Engineer: A phenylalanine on one of the target's helices stands out at this site, flanked by isoleucines and a lysine. The target is the Cys-tRNA(Pro)/Cys-tRNA(Cys) deacylase from Weeksella: MAQKTNAIRLLDVHKISYKLREYPTNIPDISAKGVADYLSVPLDTIYKTLVLEDDKKEHLVVVIAGNAQVDFKKIAKFIGRKKVELLPQKHLFGLTGYVHGGCSPIGMKKKLPTFIDQSAKKLDTITVSGGKIGLQLLINPTDLANFLDAPFTAIAI

The starting design is a 76-residue minibinder: MTKKEAKEILKDKSKSDEEKIKALPKYFIKENKGVPAEEIVDRMAFSLLFSYYGGTGFFGKNRKKLIAEVEKQLKQ

A model of the two together, with the target as the first chain:
């Protein structure tokens, strides 16, 4: 049995239903696409957790399908900032407690405003990181949104 | 209404969800003429939650009702 991540511990404490799925960490490509190909699952059911940084060094979290891209200009406009971009990878662990490739939207070290792309609402189950490389959570997107207090919004292209 | 006032409405525990659904769009409709109702609701969610990330669950529960209310107010 793998040691529980903070994400899994919090889901257990709050009695939220999920399933676990693992993949070997030695596969050639551990990106969302590489994992989807290895597991033979649709890439648009695997959701990436991305931390964004604005021009004032303020942060938010977006959860989007693996085949989608963040609409940075739209988000910057919506929050009234000049620029929004991905958080530099070197700052991810300090801010979230997770490493690149293992970043879950659940159980981050710092509570950040979180937004889930509306595409997830059409699915019964989505996959997000379980909080370490090689570990996935399969969870109902409405349960995820309610737990995170995260709205569904139109944030991807 | 100002963004600060909209945030106070969102945070006000004495207001029902129905009261908030009717009150919040007024601020965002004036600033977003010609924008589809669904996008106005998304702009509202981002603007208010980014500034106040101790969330209330309000936008997650009420997205459809907010869209309908924005559509109603756009016709007024």
């Amino acid at each position: 049995m793998a040691q529980k991540t903070n994400a899994i511990r919090l889901l257990d404490v709050h009695k939220i239903s999920y399933k676990l799925r693992e993949y070997p960490t030695n596969i050639p490509d551990i990106s969302a696409k590489g994992v989807a190909d290895y597991l033979s699952v649709p890439l648009d059911t695997i959701y990436k957790t991305l931390v964004l940084e604005d021009d004032k060094k303020e942060h938010l979290v977006v959860v989007i399908a693996g085949n989608a891209q963040v609409d940075f200009k739209k988000i910057a406009k919506f929050i009234g900032r000049k620029k929004v971009e991905l958080l530099p990878q070197k700052h991810l662990f300090g801010l979230t407690g997770y490493v690149h490739g293992g970043c879950s939207p659940i159980g981050m070290k710092k509570k950040l405003p979180t937004f889930i792309d509306q595409s997830a609402k059409k699915l019964d189950t989505i996959t997000v990181s379980g909080g370490k490389i090689g570990l996935q959570l399969l969870i109902n997107p409405t349960d995820l949104a309610n737990f995170l207090d995260a709205p569904f919004t139109a944030i991807a292209i | 209404m100002t963004k600060k006032e909209a945030k106070e409405i969102l945070k006000d525990k004495s207001k029902s969800d129905e009261e908030k659904i009717k009150a919040l769009p007024k601020y965002f409709i004036k600033e977003n003429k010609g924008v589809p109702a669904e996008e106005i609701v998304d702009r509202m969610a981002f603007s208010l939650l980014f500034s106040y990330y101790g969330g209330t669950g309000f936008f997650g529960k009420n997205r459809k009702k907010l869209i309908a209310e924005v559509e109603k107010q756009l016709k007024q």

How do they meet?

Analyst: All structures and outcomes here come from a predictive model, so real binding may differ. That phenylalanine is the target's F78, part of a hydrophobic patch with L60, I75, I79 and F115 that the binder's third helix covers. The binder's fourth helix meets the target's D149–F152 loop and Q118.

Engineer: What does L49I/T56S do, in the third and fourth helices?

Analyst: The predicted effect is strongly negative. L49 rests against the target's F115 and P151, and the backbone of T56 hydrogen-bonds to its D149. The variant has no reliable placement, so neither mutation can be singled out.

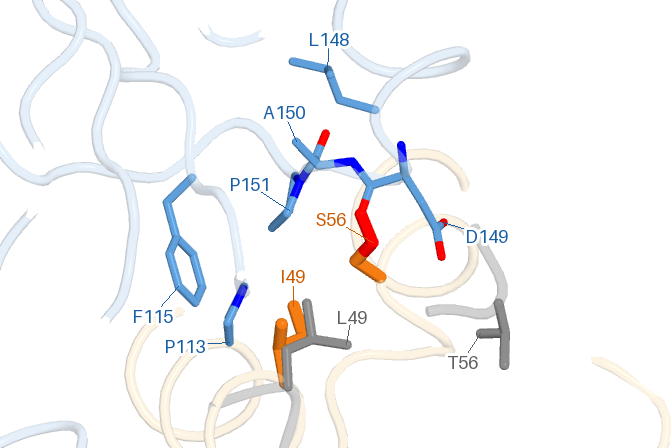
L49I/T56S near the target's F115, D149 and P151, with old side chains gray, new ones orange and target residues blue. The close-ups each come from a single predicted structure, whose polar contacts are dashed; the discussion ignores those that don't recur across predictions.

Engineer: And G60R/R63M, both in the fourth helix?

Analyst: A large predicted loss, again without a dependable pose. G60 only grazes the target's P151, while R63 hydrogen-bonds to its Q118 and F152 backbone. Methionine cannot replace those bonds, which may contribute.

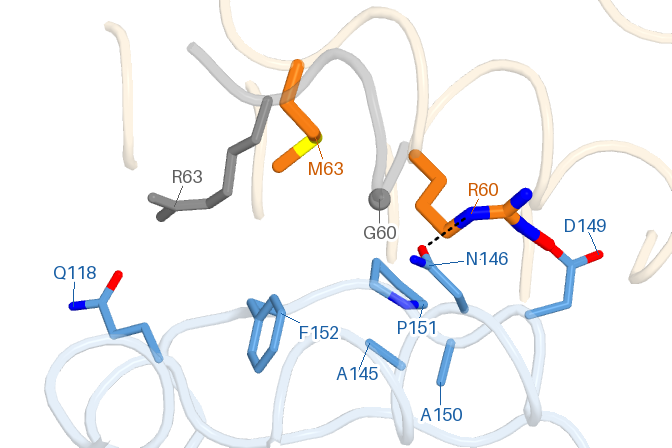
G60R/R63M near the target's Q118, P151 and F152.

Engineer: What about Y53P/R63S?

Analyst: It is predicted to be highly deleterious, and its placement is uncertain. Proline removes the loop tyrosine's ring from the target's P113, and serine is probably too short for R63's partners.

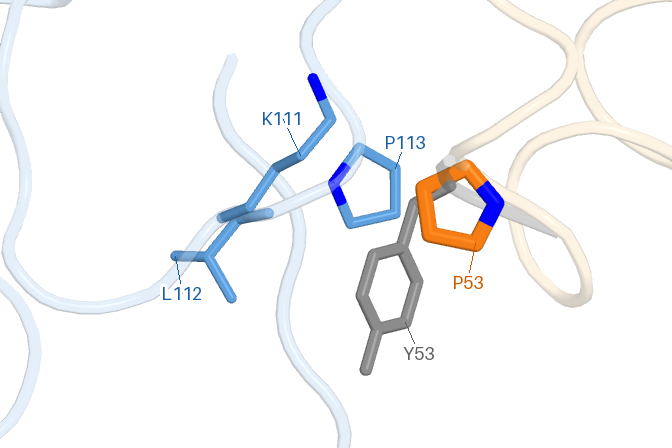
Y53P beside the target's K111, L112 and P113.

Engineer: How does F46M/G60I fare?

Analyst: It is predicted to boost binding greatly and becomes the parent. M46 keeps the phenylalanine's contacts with the target's I75, F78, I79, F115, T153 and I155, though not L60. I60 reaches the target's F152, and the binder's Y53 gains a hydrogen bond to the K111 backbone. A flexible chain in the patch and added nonpolar surface could both help.

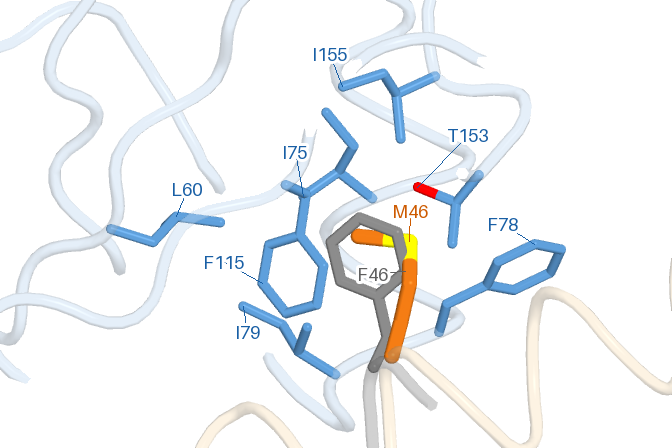
F46M among the target's I75, F78, I79 and F115.

Engineer: Next, V35A/T56S?

Analyst: A predicted gain, so this is the new parent. Loop position 35 makes no lasting target contact either way. S56 keeps threonine's hydrogen bonds to the target's D149 but loses one to the A150 backbone, while the binder's I60 moves from F152 to the target's A145 and N146. The loop may be better seated, though neither mutation is isolated.

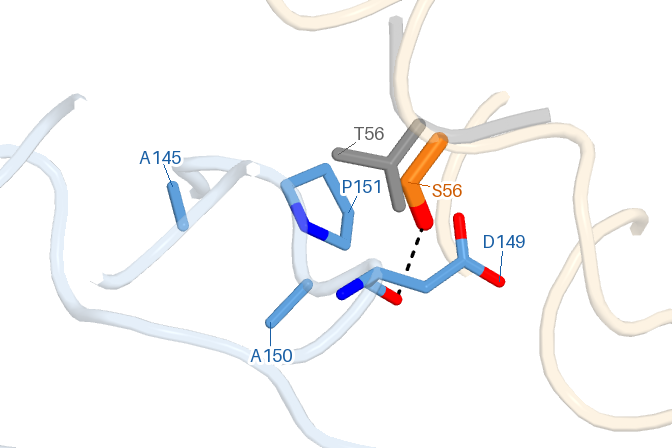
T56S beside the target's D149, A150 and P151.

Engineer: What happens with A45L/I60V?

Analyst: It is computed to be unfavorable. In the third helix, L45 presses against the target's F115, P151 and T153, which alanine hardly touches. V60 keeps the target's P151 but loses A145 and N146, so extra contact at 45 does not ensure a gain.

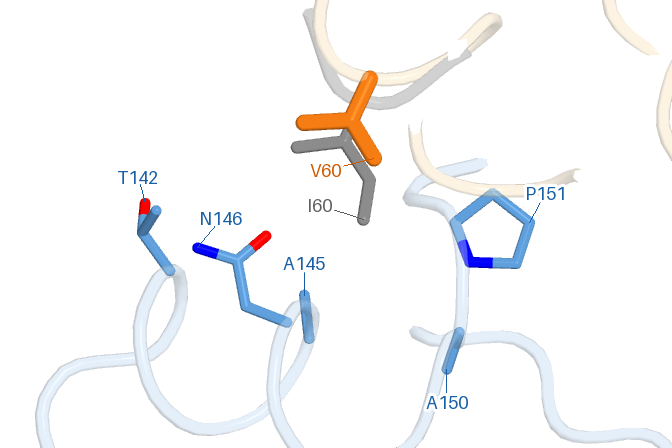
I60V near the target's A145, N146 and P151.

Engineer: And E39M/F59E?

Analyst: Predicted binding falls sharply, with no trustworthy pose. E39 lies against the target's F78, and F59 just brushes its P151. The phenylalanine may support the binder's own fold, a role glutamate would fill poorly.

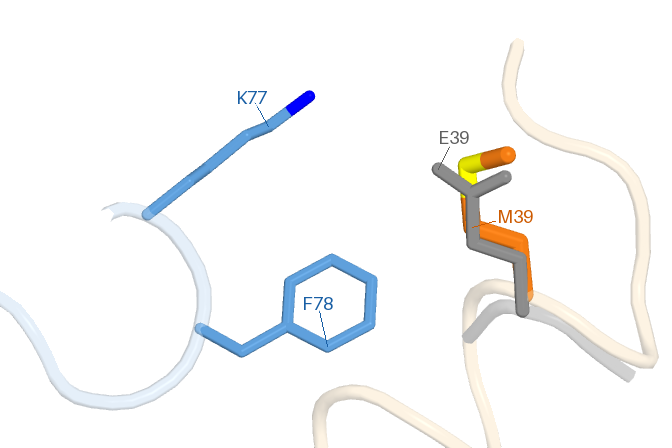
E39M near the target's K77 and F78, with the variant laid onto the parent's pose.

Engineer: What about E39D/L49A, both in the third helix?

Analyst: It is predicted to be neutral, so the parent stays. D39 retains the target's F78 and adds a salt bridge to K74, while A49 keeps F115 but loses P151. The gain and loss may cancel.

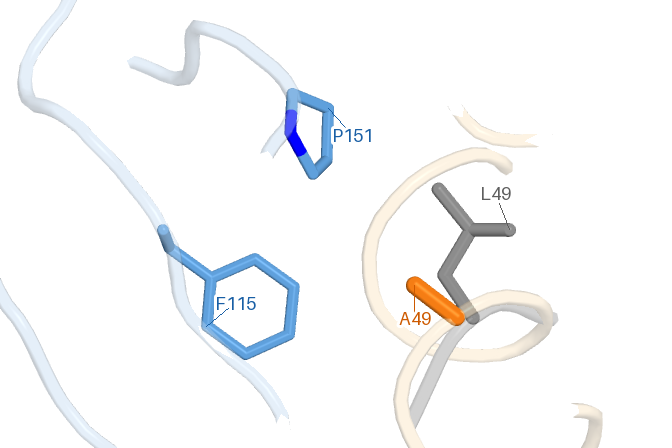
L49A beside the target's F115 and P151.

Engineer: How about S47D/S56R?

Analyst: The predicted effect is very negative. R56 keeps its backbone hydrogen bond to the target's D149 but loses serine's other bonds and close fit along that loop. Opposite charge apparently cannot replace a small hydroxyl. D47 also puts a charge beside the target's nonpolar F78 and I79.

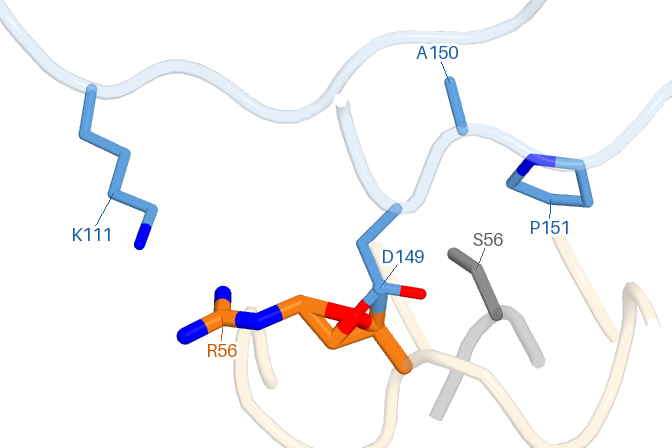
S56R near the target's D149, A150 and P151.

Engineer: What does F50L/R63P do?

Analyst: It is predicted to diminish binding severely, and the pose moves. L50 retains the target's I79 and P113 but loses its L60. P63 gives up the hydrogen bond to the target's Q118, and proline may also distort the fourth helix.

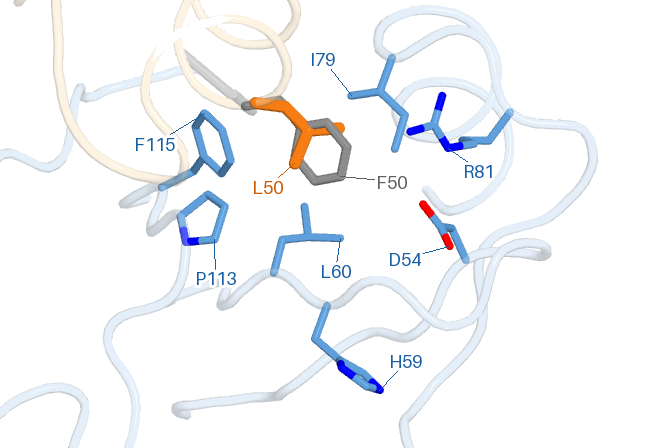
F50L near the target's L60, I79 and P113.

Engineer: And F59G/R63Q?

Analyst: It is computed to be strongly unfavorable. G59 makes no steady contact, and Q63 lies against the target's P151 instead of bonding to Q118. The binder's G54 and S56 also lose hydrogen bonds to the target's D149. Every variant so far that replaces R63 fares badly, though always with a second mutation.

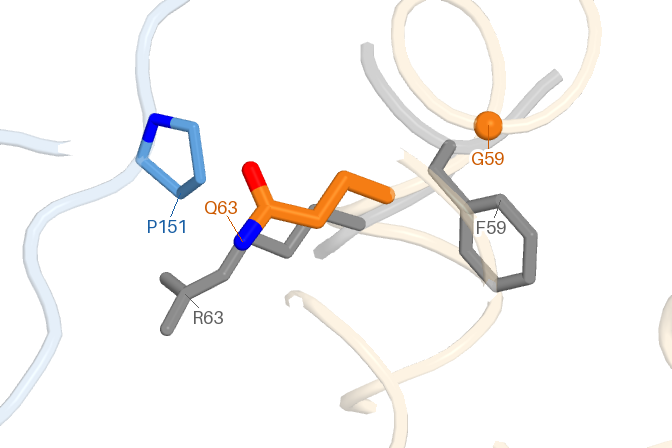
F59G/R63Q near the target's P151, with the old binder laid onto the new pose.

Engineer: What about F50M/I60G?

Analyst: A predicted loss. M50 preserves the phenylalanine's contacts with the target's L60, I79 and P113, whereas G60 loses the target's A145, N146 and P151. The missing side chain at 60 seems the likelier cause.

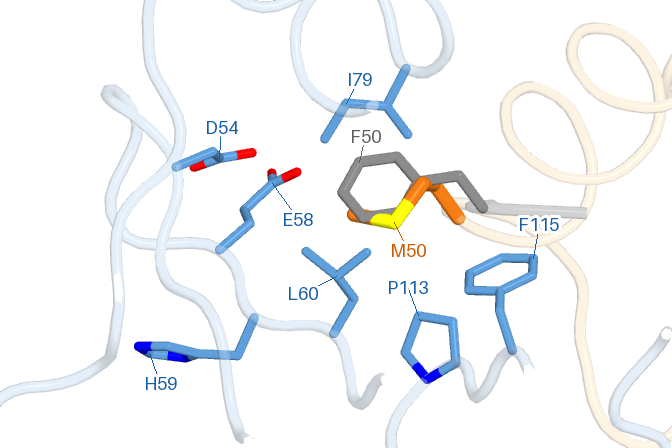
F50M near the target's L60, I79 and P113.

Engineer: How does A45Y/S47V fare?

Analyst: It is predicted to be very deleterious. Y45 reaches the target's P151, and V47, like serine, only skims F78. The binder's D42 loses its hydrogen bond to the target's A154 backbone, and R43 leaves K77, suggesting that added bulk disturbs the third helix's seating.

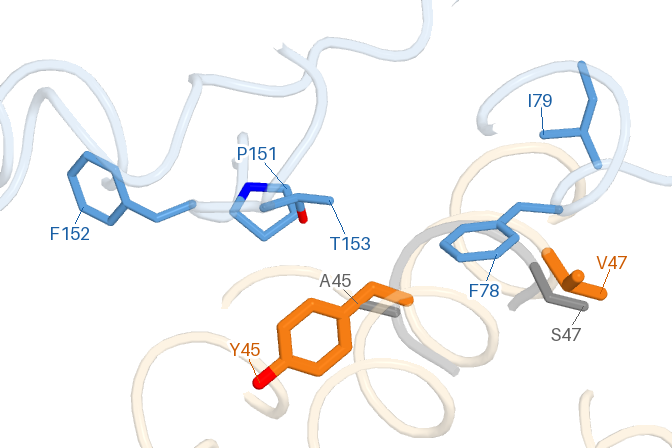
A45Y/S47V near the target's F78 and P151.

Engineer: And E38R/F59L?

Analyst: A large predicted loss. The old residues only graze the target, at Q118 and P151, and the new ones make no steady contact. The binder's G54 and S56 lose backbone bonds to the target's D149. An indirect effect is plausible, since every variant replacing F59 suffers heavily.

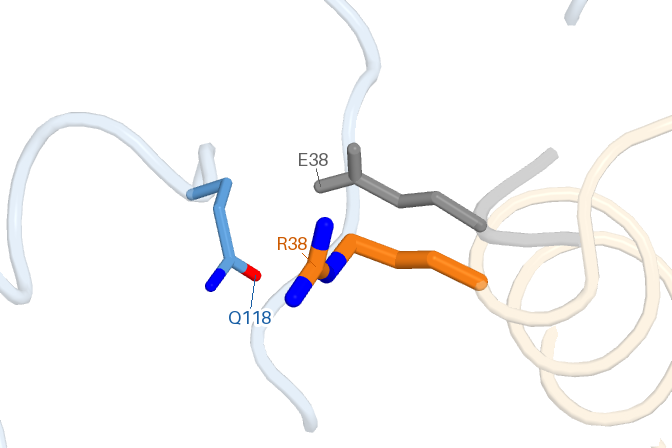
E38R near the target's Q118.

Engineer: What does D42Q/A45Q do?

Analyst: The predicted effect is negative. Q42 keeps aspartate's contacts with the target's T153 and A154, and Q45 adds hydrogen bonds to T153 and the F152 backbone. However, the binder's G54 and S56 lose bonds to the target's D149, so enlarging 45 may carry a cost elsewhere.

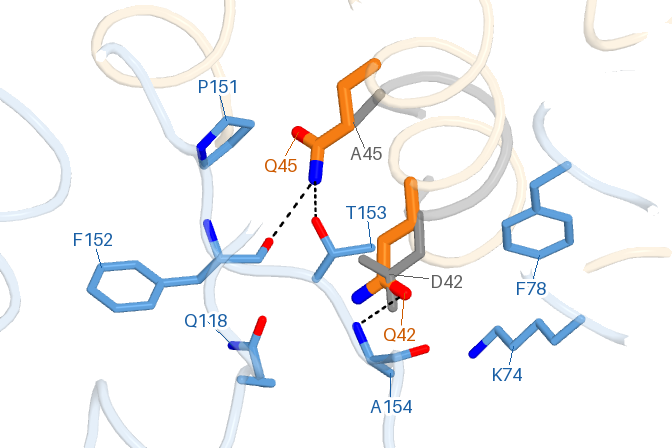
D42Q/A45Q near the target's F152, T153 and A154.

Engineer: What about R43K/I60V?

Analyst: It is predicted to diminish binding. K43 keeps the target's F78 and leaves the like-charged K77. This time V60 retains the target's A145, N146 and P151 and adds D149 and A150. The binder's M46, F50 and G54 lose contacts, but the mutated positions offer no clear explanation.

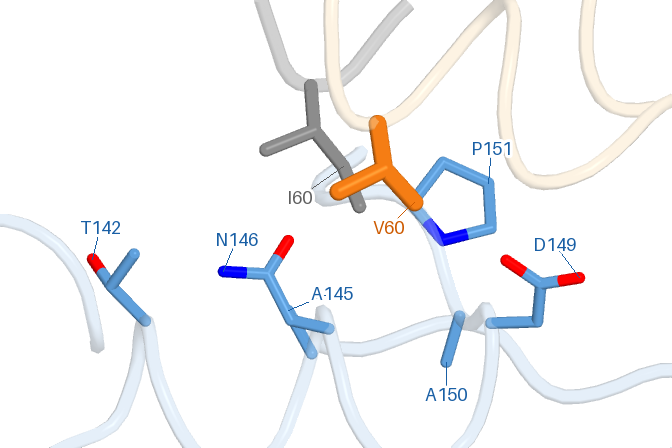
I60V near the target's A145, N146 and P151.

Engineer: And E38D/M46F?

Analyst: It is computed to be unfavorable. D38 has no lasting contact, F46 touches the same target residues as methionine, and the binder's I60 loses the target's P151. This hints that methionine fits better, although E38D clouds the comparison.

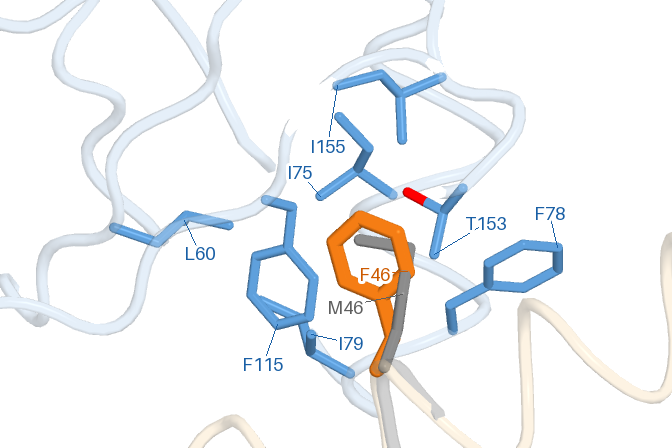
M46F among the target's I75, F78, I79 and F115.

Engineer: Which design comes out best, and what does this target want?

Analyst: The one carrying V35A/F46M/T56S/G60I, a large predicted gain over the start, with a confidently modelled interface: MTKKEAKEILKDKSKSDEEKIKALPKYFIKENKGAPAEEIVDRMAMSLLFSYYGGSGFFIKNRKKLIAEVEKQLKQ

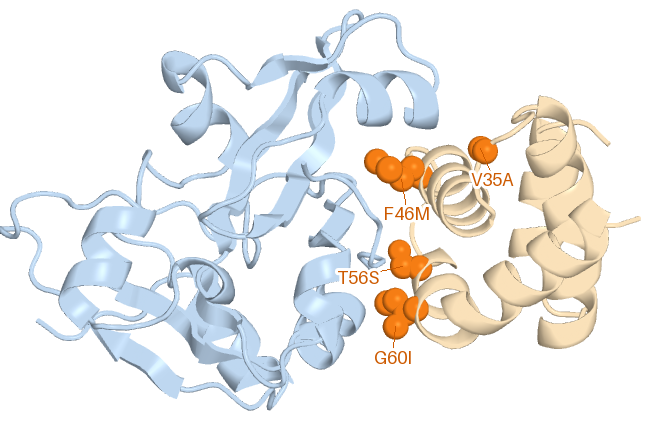
The final complex, target pale blue and binder pale orange, with side chains that differ from the start as orange spheres.

Analyst: The predictions favor hydrophobic coverage of the patch around the target's F78, with flexible methionine at binder position 46 and phenylalanine at 50, alongside Y53 against the target's K111–P113 loop. They favor a small hydroxyl side chain at binder position 56 for the target's D149, isoleucine at 60 against A145, N146 and P151, and arginine at 63 to reach Q118.

They disfavor enlarging the binder's A45 or S47, shrinking I60, putting arginine at 56, and replacing R63 or F59, even though F59 scarcely meets the target. Because the mutations come in pairs, each single-position preference remains an inference.